User: The target is protein DDI1 homolog 2: MGHHHHHHHHHHSSGHIEGRHMLLTVYCVRRDLSEVTFSLQVDADFELHNFRALCELESGIPAAESQIVYAERPLTDNHRSLASYGLKDGDVVILRQ

The starting nanobody, numbered sequentially along its chain, is: EVQLAESGGGLVEPGGSLRLSCAASGRPFENLIMGWGRQAPGKQRELVATIFPNGEAFYVDSVKGRFTISRDNAKNTVYLQMNSLKPEDTAVYYCNARKFSVGGELKRSWGQGTQVTVSS

In silico complex, binder last:
Amino acid sequence: MGHHHHHHHHHHSSGHIEGRHMLLTVYCVRRDLSEVTFSLQVDADFELHNFRALCELESGIPAAESQIVYAERPLTDNHRSLASYGLKDGDVVILRQ
Amino acid sequence: EVQLAESGGGLVEPGGSLRLSCAASGRPFENLIMGWGRQAPGKQRELVATIFPNGEAFYVDSVKGRFTISRDNAKNTVYLQMNSLKPEDTAVYYCNARKFSVGGELKRSWGQGTQVTVSS
């Protein structure tokens, strides 16, 4: 595997900033406390509203009814990226209905 | 694998309070999602409250504001404080636990139950 890079010589990329994919575990808790758990591979630059939409597809919980919790705090700004909230590969988030 | 022992049930009048306790062993408690369910005669068991390792708590609507789940990680114990009890809260209350895991270990372990009876 291996990706490439950059400019004259080569486009490294290297040195670069490579889009970062994260594998997140999502623990969804419904109103009756039943749960759905799944993993999503997402780009670190994904905005929160896009993440809510993916969670709706996987869980059936409408994005408008979901509250995403990470590190004991609700994430509320739909236009911030997941990485700007500090989410990293391997992290767990809780989605409460 | 996880062993759970409930205590604290009893007979109480409407409006009264009880505190249930559940001691857990067999896995590191700090990694367990703990909870309570209940089953009234002739009904299906329902989940009542859940508490995640970080302290985040969830309740069904019928007990919100009256019941509080809490955990003491030093004592490997979860509690359910039940206030303003009503006859419809009468049930066997079961502690449950599961590991907060990635990939497929979602089955709950359940305790043997403790009876709560709310009656005048």
């Amino acid at each position: 595997m291996g990706h490439h890079h950059h400019h004259h010589h080569h486009h490294h990329s290297s040195g670069h900033i490579e889009g970062r994919h994260m594998l997140l575990t999502v623990y969804c808790v419904r109103r009756d406390l039943s749960e759905v758990t799944f993993s999503l591979q997402v780009d670190a630059d994904f905005e929160l509203h896009n993440f809510r939409a993916l969670c709706e597809l996987e869980s059936g919980i409408p994005a408008a009814e979901s509250q995403i919790v990470y590190a004991e705090r609700p994430l509320t700004d739909n236009h911030r990226s997941l990485a700007s909230y500090g989410l990293k590969d391997g992290d767990v988030v809780i989605l409460r209905q | 694998e996880v062993q759970l022992a409930e205590s604290g049930g009893g007979l109480v009048e409407p409006g009264g309070s009880l505190r249930l306790s559940c001691a857990a062993s067999g896995r590191p408690f700090e990694n367990l999602i703990m909870g309570w369910g209940r089953q009234a005669p002739g009904k299906q068991r329902e989940l009542v409250a859940t508490i995640f390792p970080n302290g985040e708590a969830f309740y069904v609507d019928s007990v919100k504001g009256r019941f509080t789940i809490s955990r003491d990680n030093a004592k490997n114990t979860v509690y359910l404080q039940m206030n303003s009890l009503k006859p419809e809260d009468t049930a066997v209350y079961y502690c449950n636990a599961r590991k907060f895991s990635v990939g497929g270990e979602l089955k709950r372990s359940w305790g043997q139950g403790t009876q709560v009876t709310v009656s005048s």

Advisor: The structures and binding effects discussed here all come from computation, and none has been measured.

User: The first trial makes the swaps T50Y and N54Y in CDR2. What happens?

Advisor: Predicted affinity decreases. In the starting design, Thr50 only grazes the target's Leu33 and Glu35, and Asn54 grazes its Glu72. The variant cannot be placed reliably on the target. Two bulky rings may be too much for these spots, but neither can be blamed separately.

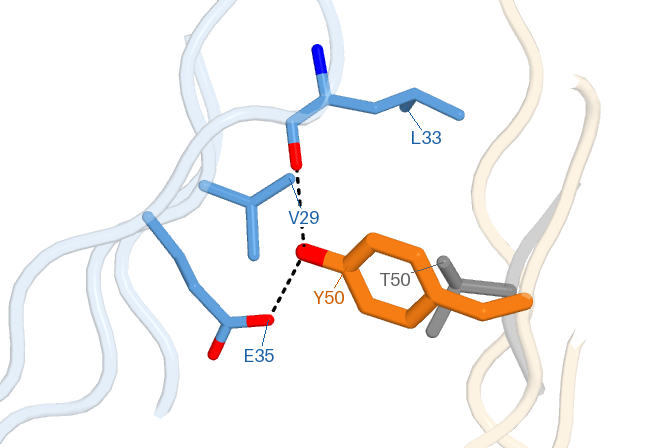
T50Y near target Val29, Leu33 and Glu35, with the old side chain in gray, the new one in orange and target residues in blue. Only one of the repeated predictions is pictured each time, with dashes for its possible hydrogen bonds; the discussion ignores those that don't recur across predictions.

User: What about I33V, F58E, Y59M and S101H together?

Advisor: The calculation disfavors them and gives no dependable binding mode. The binder's Ile33 originally rests on target Tyr27, and Phe58 lies against Val29, Ile94 and Arg96, while Tyr59 and Ser101 make only faint contact. Putting a charge on the largely hydrophobic patch under Phe58 is a plausible cost.

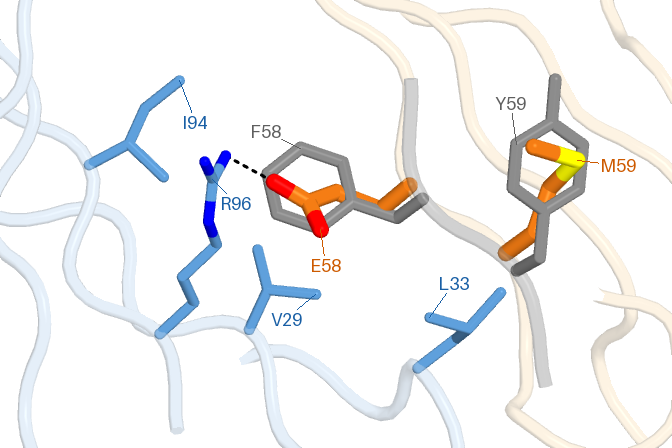
F58E and Y59M with target Val29, Leu33, Ile94 and Arg96.

User: And F58E paired with I33L?

Advisor: Predicted affinity is lower, again without a trustworthy complex. Glutamate could in principle pair with target Arg96, but it is a poor partner for Val29 and Ile94. Since this trial also changes the residue facing Tyr27, the case against Glu58 remains an inference.

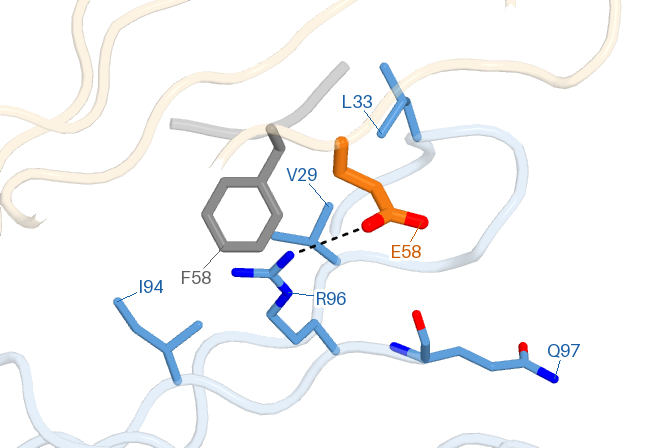
F58E with target Val29, Leu33, Ile94, Arg96 and Gln97.

User: How do N54G and V102P fare?

Advisor: Predicted affinity increases, and this variant becomes the parent sequence, the base for further swaps. Gly54 brushes target Glu72 much as asparagine does. In CDR3, Val102 leans on target Thr25, whereas Pro102 meets Val92, and neighboring Gly103 gains a backbone hydrogen bond to Thr25. Proline restricts the backbone and may set the loop in a useful shape, though the glycine swap could also contribute.

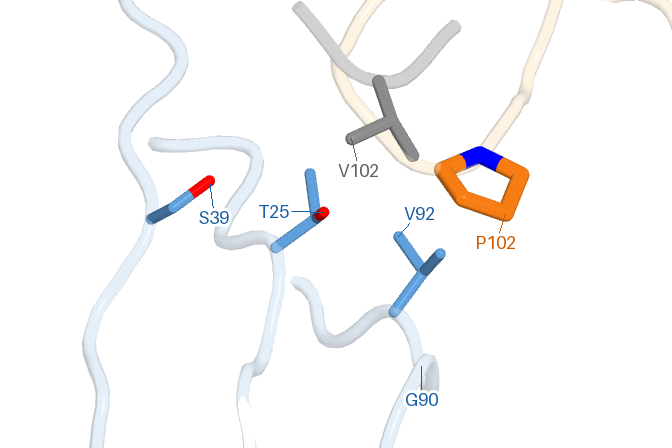
V102P with target Thr25, Ser39, Gly90 and Val92.

User: What do F58K and K107E do to that parent sequence?

Advisor: They lower predicted affinity and leave the binding mode uncertain. Lys107 has no lasting contact to lose, so suspicion falls on position 58. Lysine there would bring a positive charge close to target Arg96 and remove the ring that covers Val29 and Ile94.

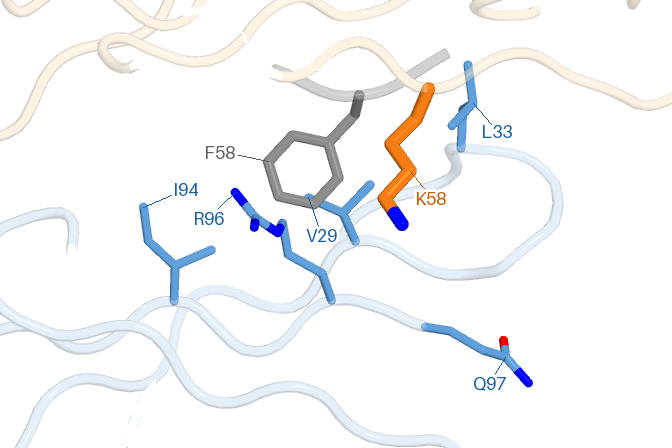
F58K with target Val29, Leu33, Ile94, Arg96 and Gln97.

User: Next come F58M and L106M.

Advisor: This pair is strongly favored by the calculation and is carried forward. Met58 keeps the contacts with target Val29 and Arg96 but trades Ile94 for Leu33. Met106 reaches Tyr27, where leucine only skims Thr37.

The binder also settles differently. Its Phe52 leaves Tyr27 and gains Arg96, Pro53 meets Glu72, and Glu56 moves off Val69 to lie against Arg96, while Ala57 loses its backbone hydrogen bond to that arginine. Flexible, nonpolar methionines may permit a better overall fit, but their separate effects are unknown.

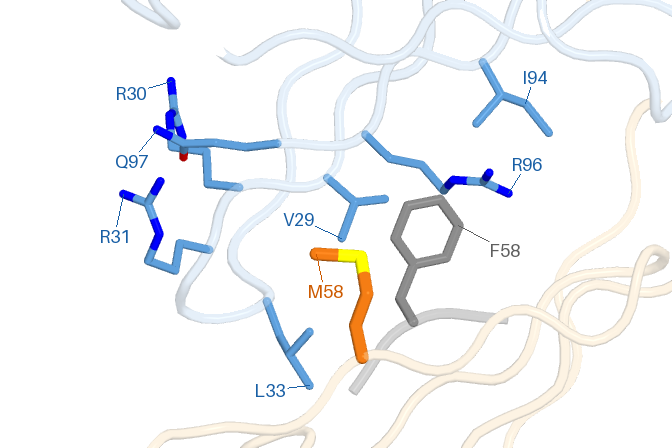
F58M with nearby target residues, including Val29, Leu33, Ile94 and Arg96.

User: What is the result of E30R with G103H?

Advisor: Predicted affinity falls. Position 30 in CDR1 only grazes target Glu72 with either residue, so reversing the charge yields no salt bridge. His103 brushes Thr25, where Gly103 now has no persistent contact. These small differences do not explain the decrease.

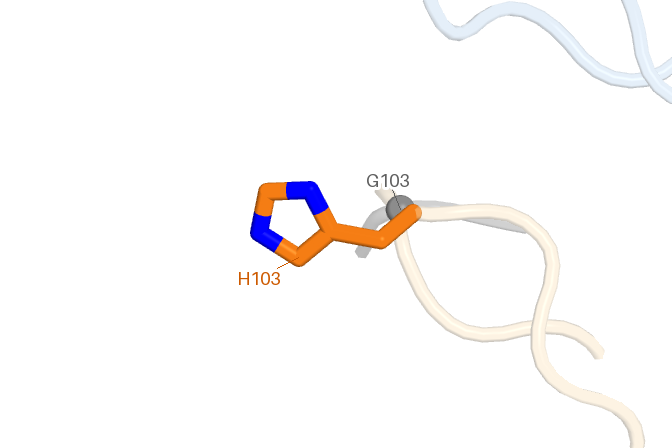
G103H, with no target residue close enough to be drawn.

User: And the combination of I33L, F52V, Y59F and G104A?

Advisor: Predicted affinity is much lower. Leu33 of the binder retains target Tyr27, Phe59 stays peripheral, and Ala104 makes no stable contact. Val52, however, reaches only Tyr27, giving up the phenylalanine's hold on Val29, Ile94 and Arg96. The binder repositions, separating Pro53 from Glu72 and Met58 from target Leu33. Glu56 gains a salt bridge to Arg96, but losing the large ring at 52 may outweigh it.

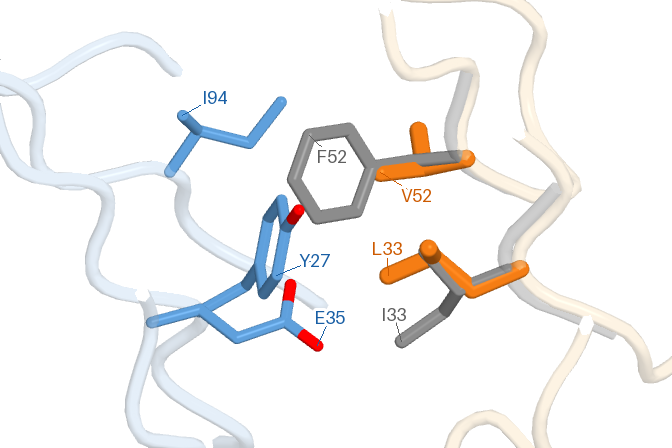
F52V and I33L with target Tyr27, Glu35 and Ile94, the old binder laid onto the new pose.

User: How does the calculation treat S101F and K107E?

Advisor: It favors them, and both join the parent sequence. Ser101 has no regular partner, and Phe101 only lightly meets target Val92. Position 107 stays out of contact. The clearest gain is a hydrogen bond between the backbones of binder Gly103 and target Gly90, suggesting an indirect effect on CDR3 shape. K107E is evidently tolerated here, which adds to the suspicion that F58K caused the earlier decrease.

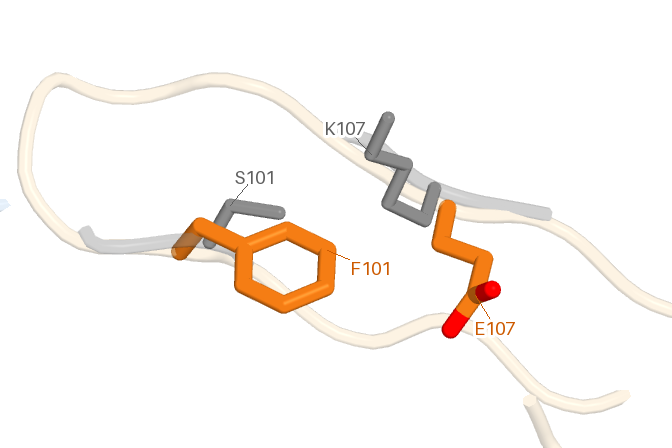
S101F and K107E, with no target residue close enough to be drawn.

User: What about F100V and G104A?

Advisor: Predicted affinity is essentially unchanged, so the parent sequence stays. Val100 keeps the phenylalanine's contacts with target Tyr27 and Val92. Unlike the loosely engaged glycine, Ala104 nestles against Thr37 and Phe38 and forms a backbone hydrogen bond to Thr25. Gly103 switches its hydrogen bond from Gly90 to Thr25. Added contacts need not produce a net gain.

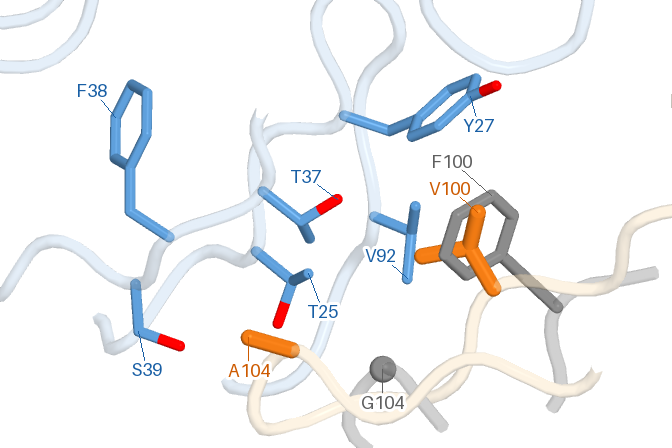
F100V and G104A with target Thr25, Tyr27, Thr37, Phe38, Ser39 and Val92.

User: The next trial has F52Y and G104D.

Advisor: Predicted affinity decreases sharply. Tyr52 keeps target Ile94 and hydrogen-bonds to Glu35, but loses Val29 and Arg96. Asp104 finds no partner. As the binder moves, Val60 gains target Asp32, while Pro53 loses Glu72, Met58 loses Leu33, and Arg98 loses its hydrogen bond to Tyr27. The added hydroxyl may draw the ring out of its hydrophobic seat, although the aspartate could share responsibility.

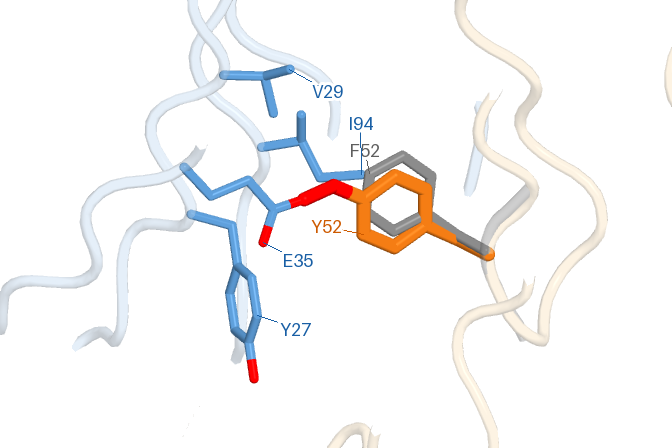
F52Y with target Tyr27, Val29, Glu35 and Ile94, the old binder laid onto the new pose.

User: Where do T50I and G104S lead?

Advisor: To a much lower predicted affinity. Ile50 presses against target Leu33 and Ser104 against Thr25, both firmer contacts than before, and binder Arg98 adds packing against Tyr27. The contacts do not account for this large decrease.

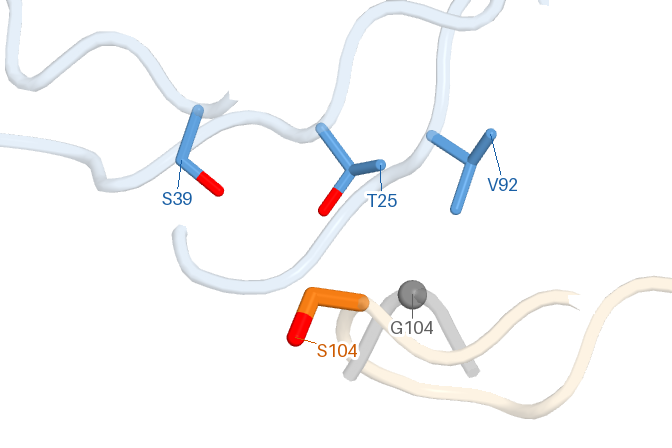
G104S with target Thr25, Ser39 and Val92.

User: What happens with R98Q and F100R?

Advisor: The calculation strongly disfavors them, and no reliable complex emerges. In the parent sequence, Arg98 forms a salt bridge with target Glu35 and a hydrogen bond with Tyr27, while Phe100 covers Tyr27 and Val92. Glutamine cannot supply the charge, and arginine at 100 would put one on a hydrophobic surface. Either could be costly.

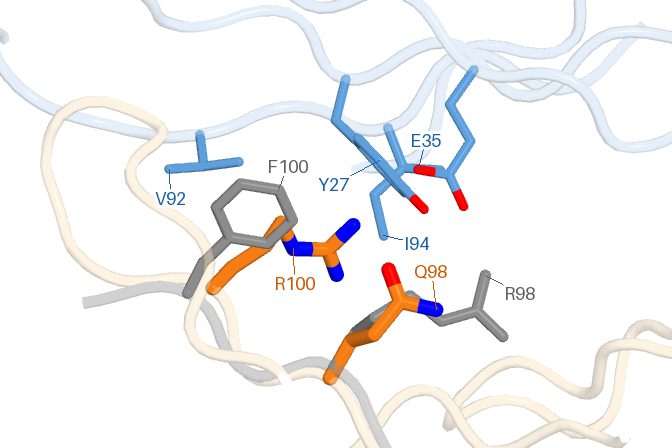
R98Q and F100R with target Tyr27, Glu35, Val92 and Ile94, the variant laid onto the earlier design's pose.

User: And Y59V with G104L?

Advisor: Predicted affinity drops a long way. Val59 still skims target Leu33 but no longer Arg31, and Leu104 has no consistent contact. The binder sits differently: Phe52 trades Arg96 for Tyr27, Glu56 trades Arg96 for Val69 and Ile94, and Pro53 leaves Glu72. This undoes part of the rearrangement seen with the methionines, perhaps because leucine is too large for the loop tip or because Tyr59 supports CDR2.

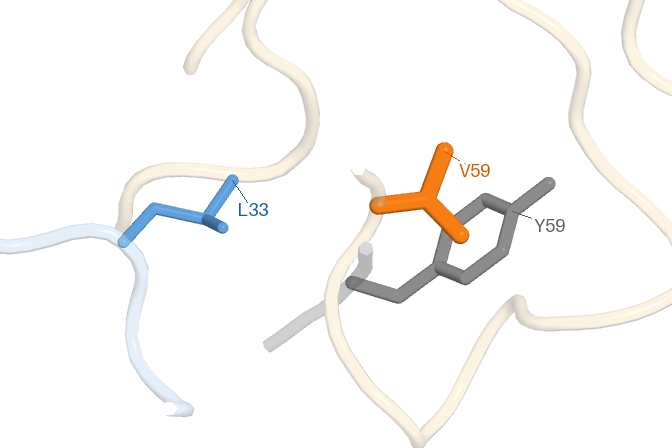
Y59V with target Leu33.

User: How about F100V, G104A, E105R and M106V?

Advisor: Predicted affinity is higher, and all four enter the parent sequence. As before, Val100 holds target Tyr27 and Val92, Ala104 lies against Thr37 and Phe38, and the backbones of Gly103 and Ala104 bond to Thr25, with the Gly90 bond lost. Because F100V and G104A alone are neutral, the gain appears to need one or both of the other swaps. Val106 fits against Tyr27 and Thr37, whereas Met106 by now only brushes Tyr27. That is the visible explanation, though Arg105, out of contact like the glutamate it replaces, could act through charge.

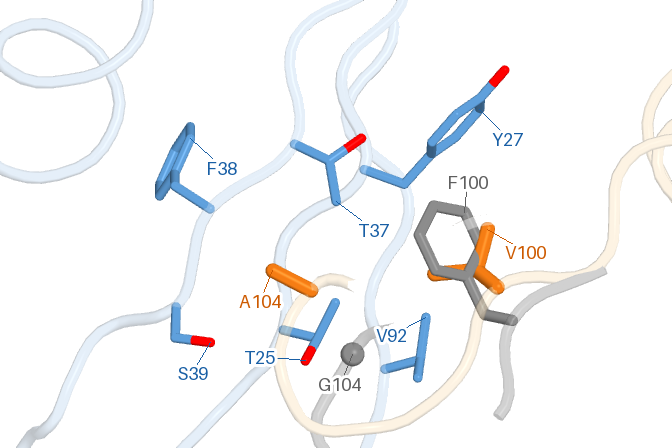
G104A and F100V with target Thr25, Tyr27, Thr37, Phe38, Ser39 and Val92, the old binder laid onto the new pose.

User: What do F52I and V100L give?

Advisor: A decrease in predicted affinity. Ile52 keeps target Ile94 and Arg96 but exchanges Val29 for Val69, and Leu100 adds Ile94 to its existing partners. Meanwhile, binder Pro53 moves from Glu72 to Ile94, and Val106 loses Tyr27. Both swaps preserve hydrophobic character, so shape is the likely issue.

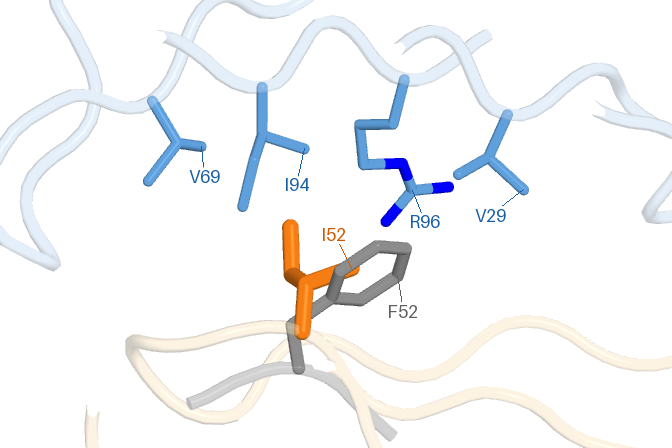
F52I with target Val29, Val69, Ile94 and Arg96.

User: And G54H, R98K, G103A and A104P?

Advisor: These are heavily disfavored by the calculation. His54 contacts target Val69 and Glu72, but Pro53 loses Glu72. Lys98 keeps the Glu35 salt bridge and touches Tyr27 without hydrogen-bonding to it. Pro104 sits against Phe38 and Ser39, and neither it nor Ala103 retains the backbone bond to Thr25. Proline has no backbone NH to donate, and the lost hydrogen bonds plausibly contribute to the decrease.

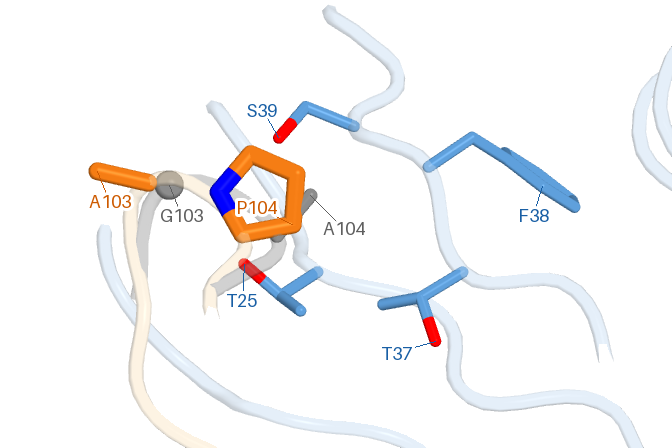
A104P and G103A with target Thr25, Thr37, Phe38 and Ser39.

User: Which design comes out best overall?

Advisor: The one from trial 15, with a confidently modelled interface and much higher predicted affinity than the start. It carries N54G, F58M, F100V, S101F, V102P, G104A, E105R, L106V and K107E.

Its sequence is: EVQLAESGGGLVEPGGSLRLSCAASGRPFENLIMGWGRQAPGKQRELVATIFPGGEAMYVDSVKGRFTISRDNAKNTVYLQMNSLKPEDTAVYYCNARKVFPGARVERSWGQGTQVTVSS

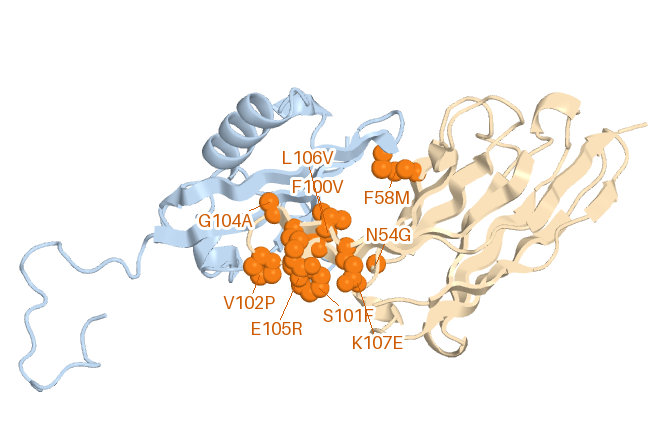
The final complex, with the target in pale blue, the binder in pale orange and side chains that differ from the start as orange spheres.

User: So what does this target want from a binder?

Advisor: The predictions favor nonpolar side chains across the target's strands. Binder Phe52 and Met58 together cover Val29, Leu33, Ile94 and Arg96, with framework Leu47 and Val60 also meeting Leu33. Binder Ile33, Val100 and Val106 gather around target Tyr27, and position 100 accepts phenylalanine as well as valine.

The favored polar contacts come from binder Arg98 and Arg108, which pair with target Glu35, with Arg98 also bonding to Tyr27. At the CDR3 tip, Pro102 followed by small Gly103 and Ala104 lets the backbone bond to target Thr25.

The predictions argue against charges at binder positions 58 and 100, replacing Phe52 or Arg98, enlarging residues 50, 54 or 103, and anything bigger than alanine at 104. Every trial combines swaps, so these preferences are inferred from patterns and remain tentative for any single position.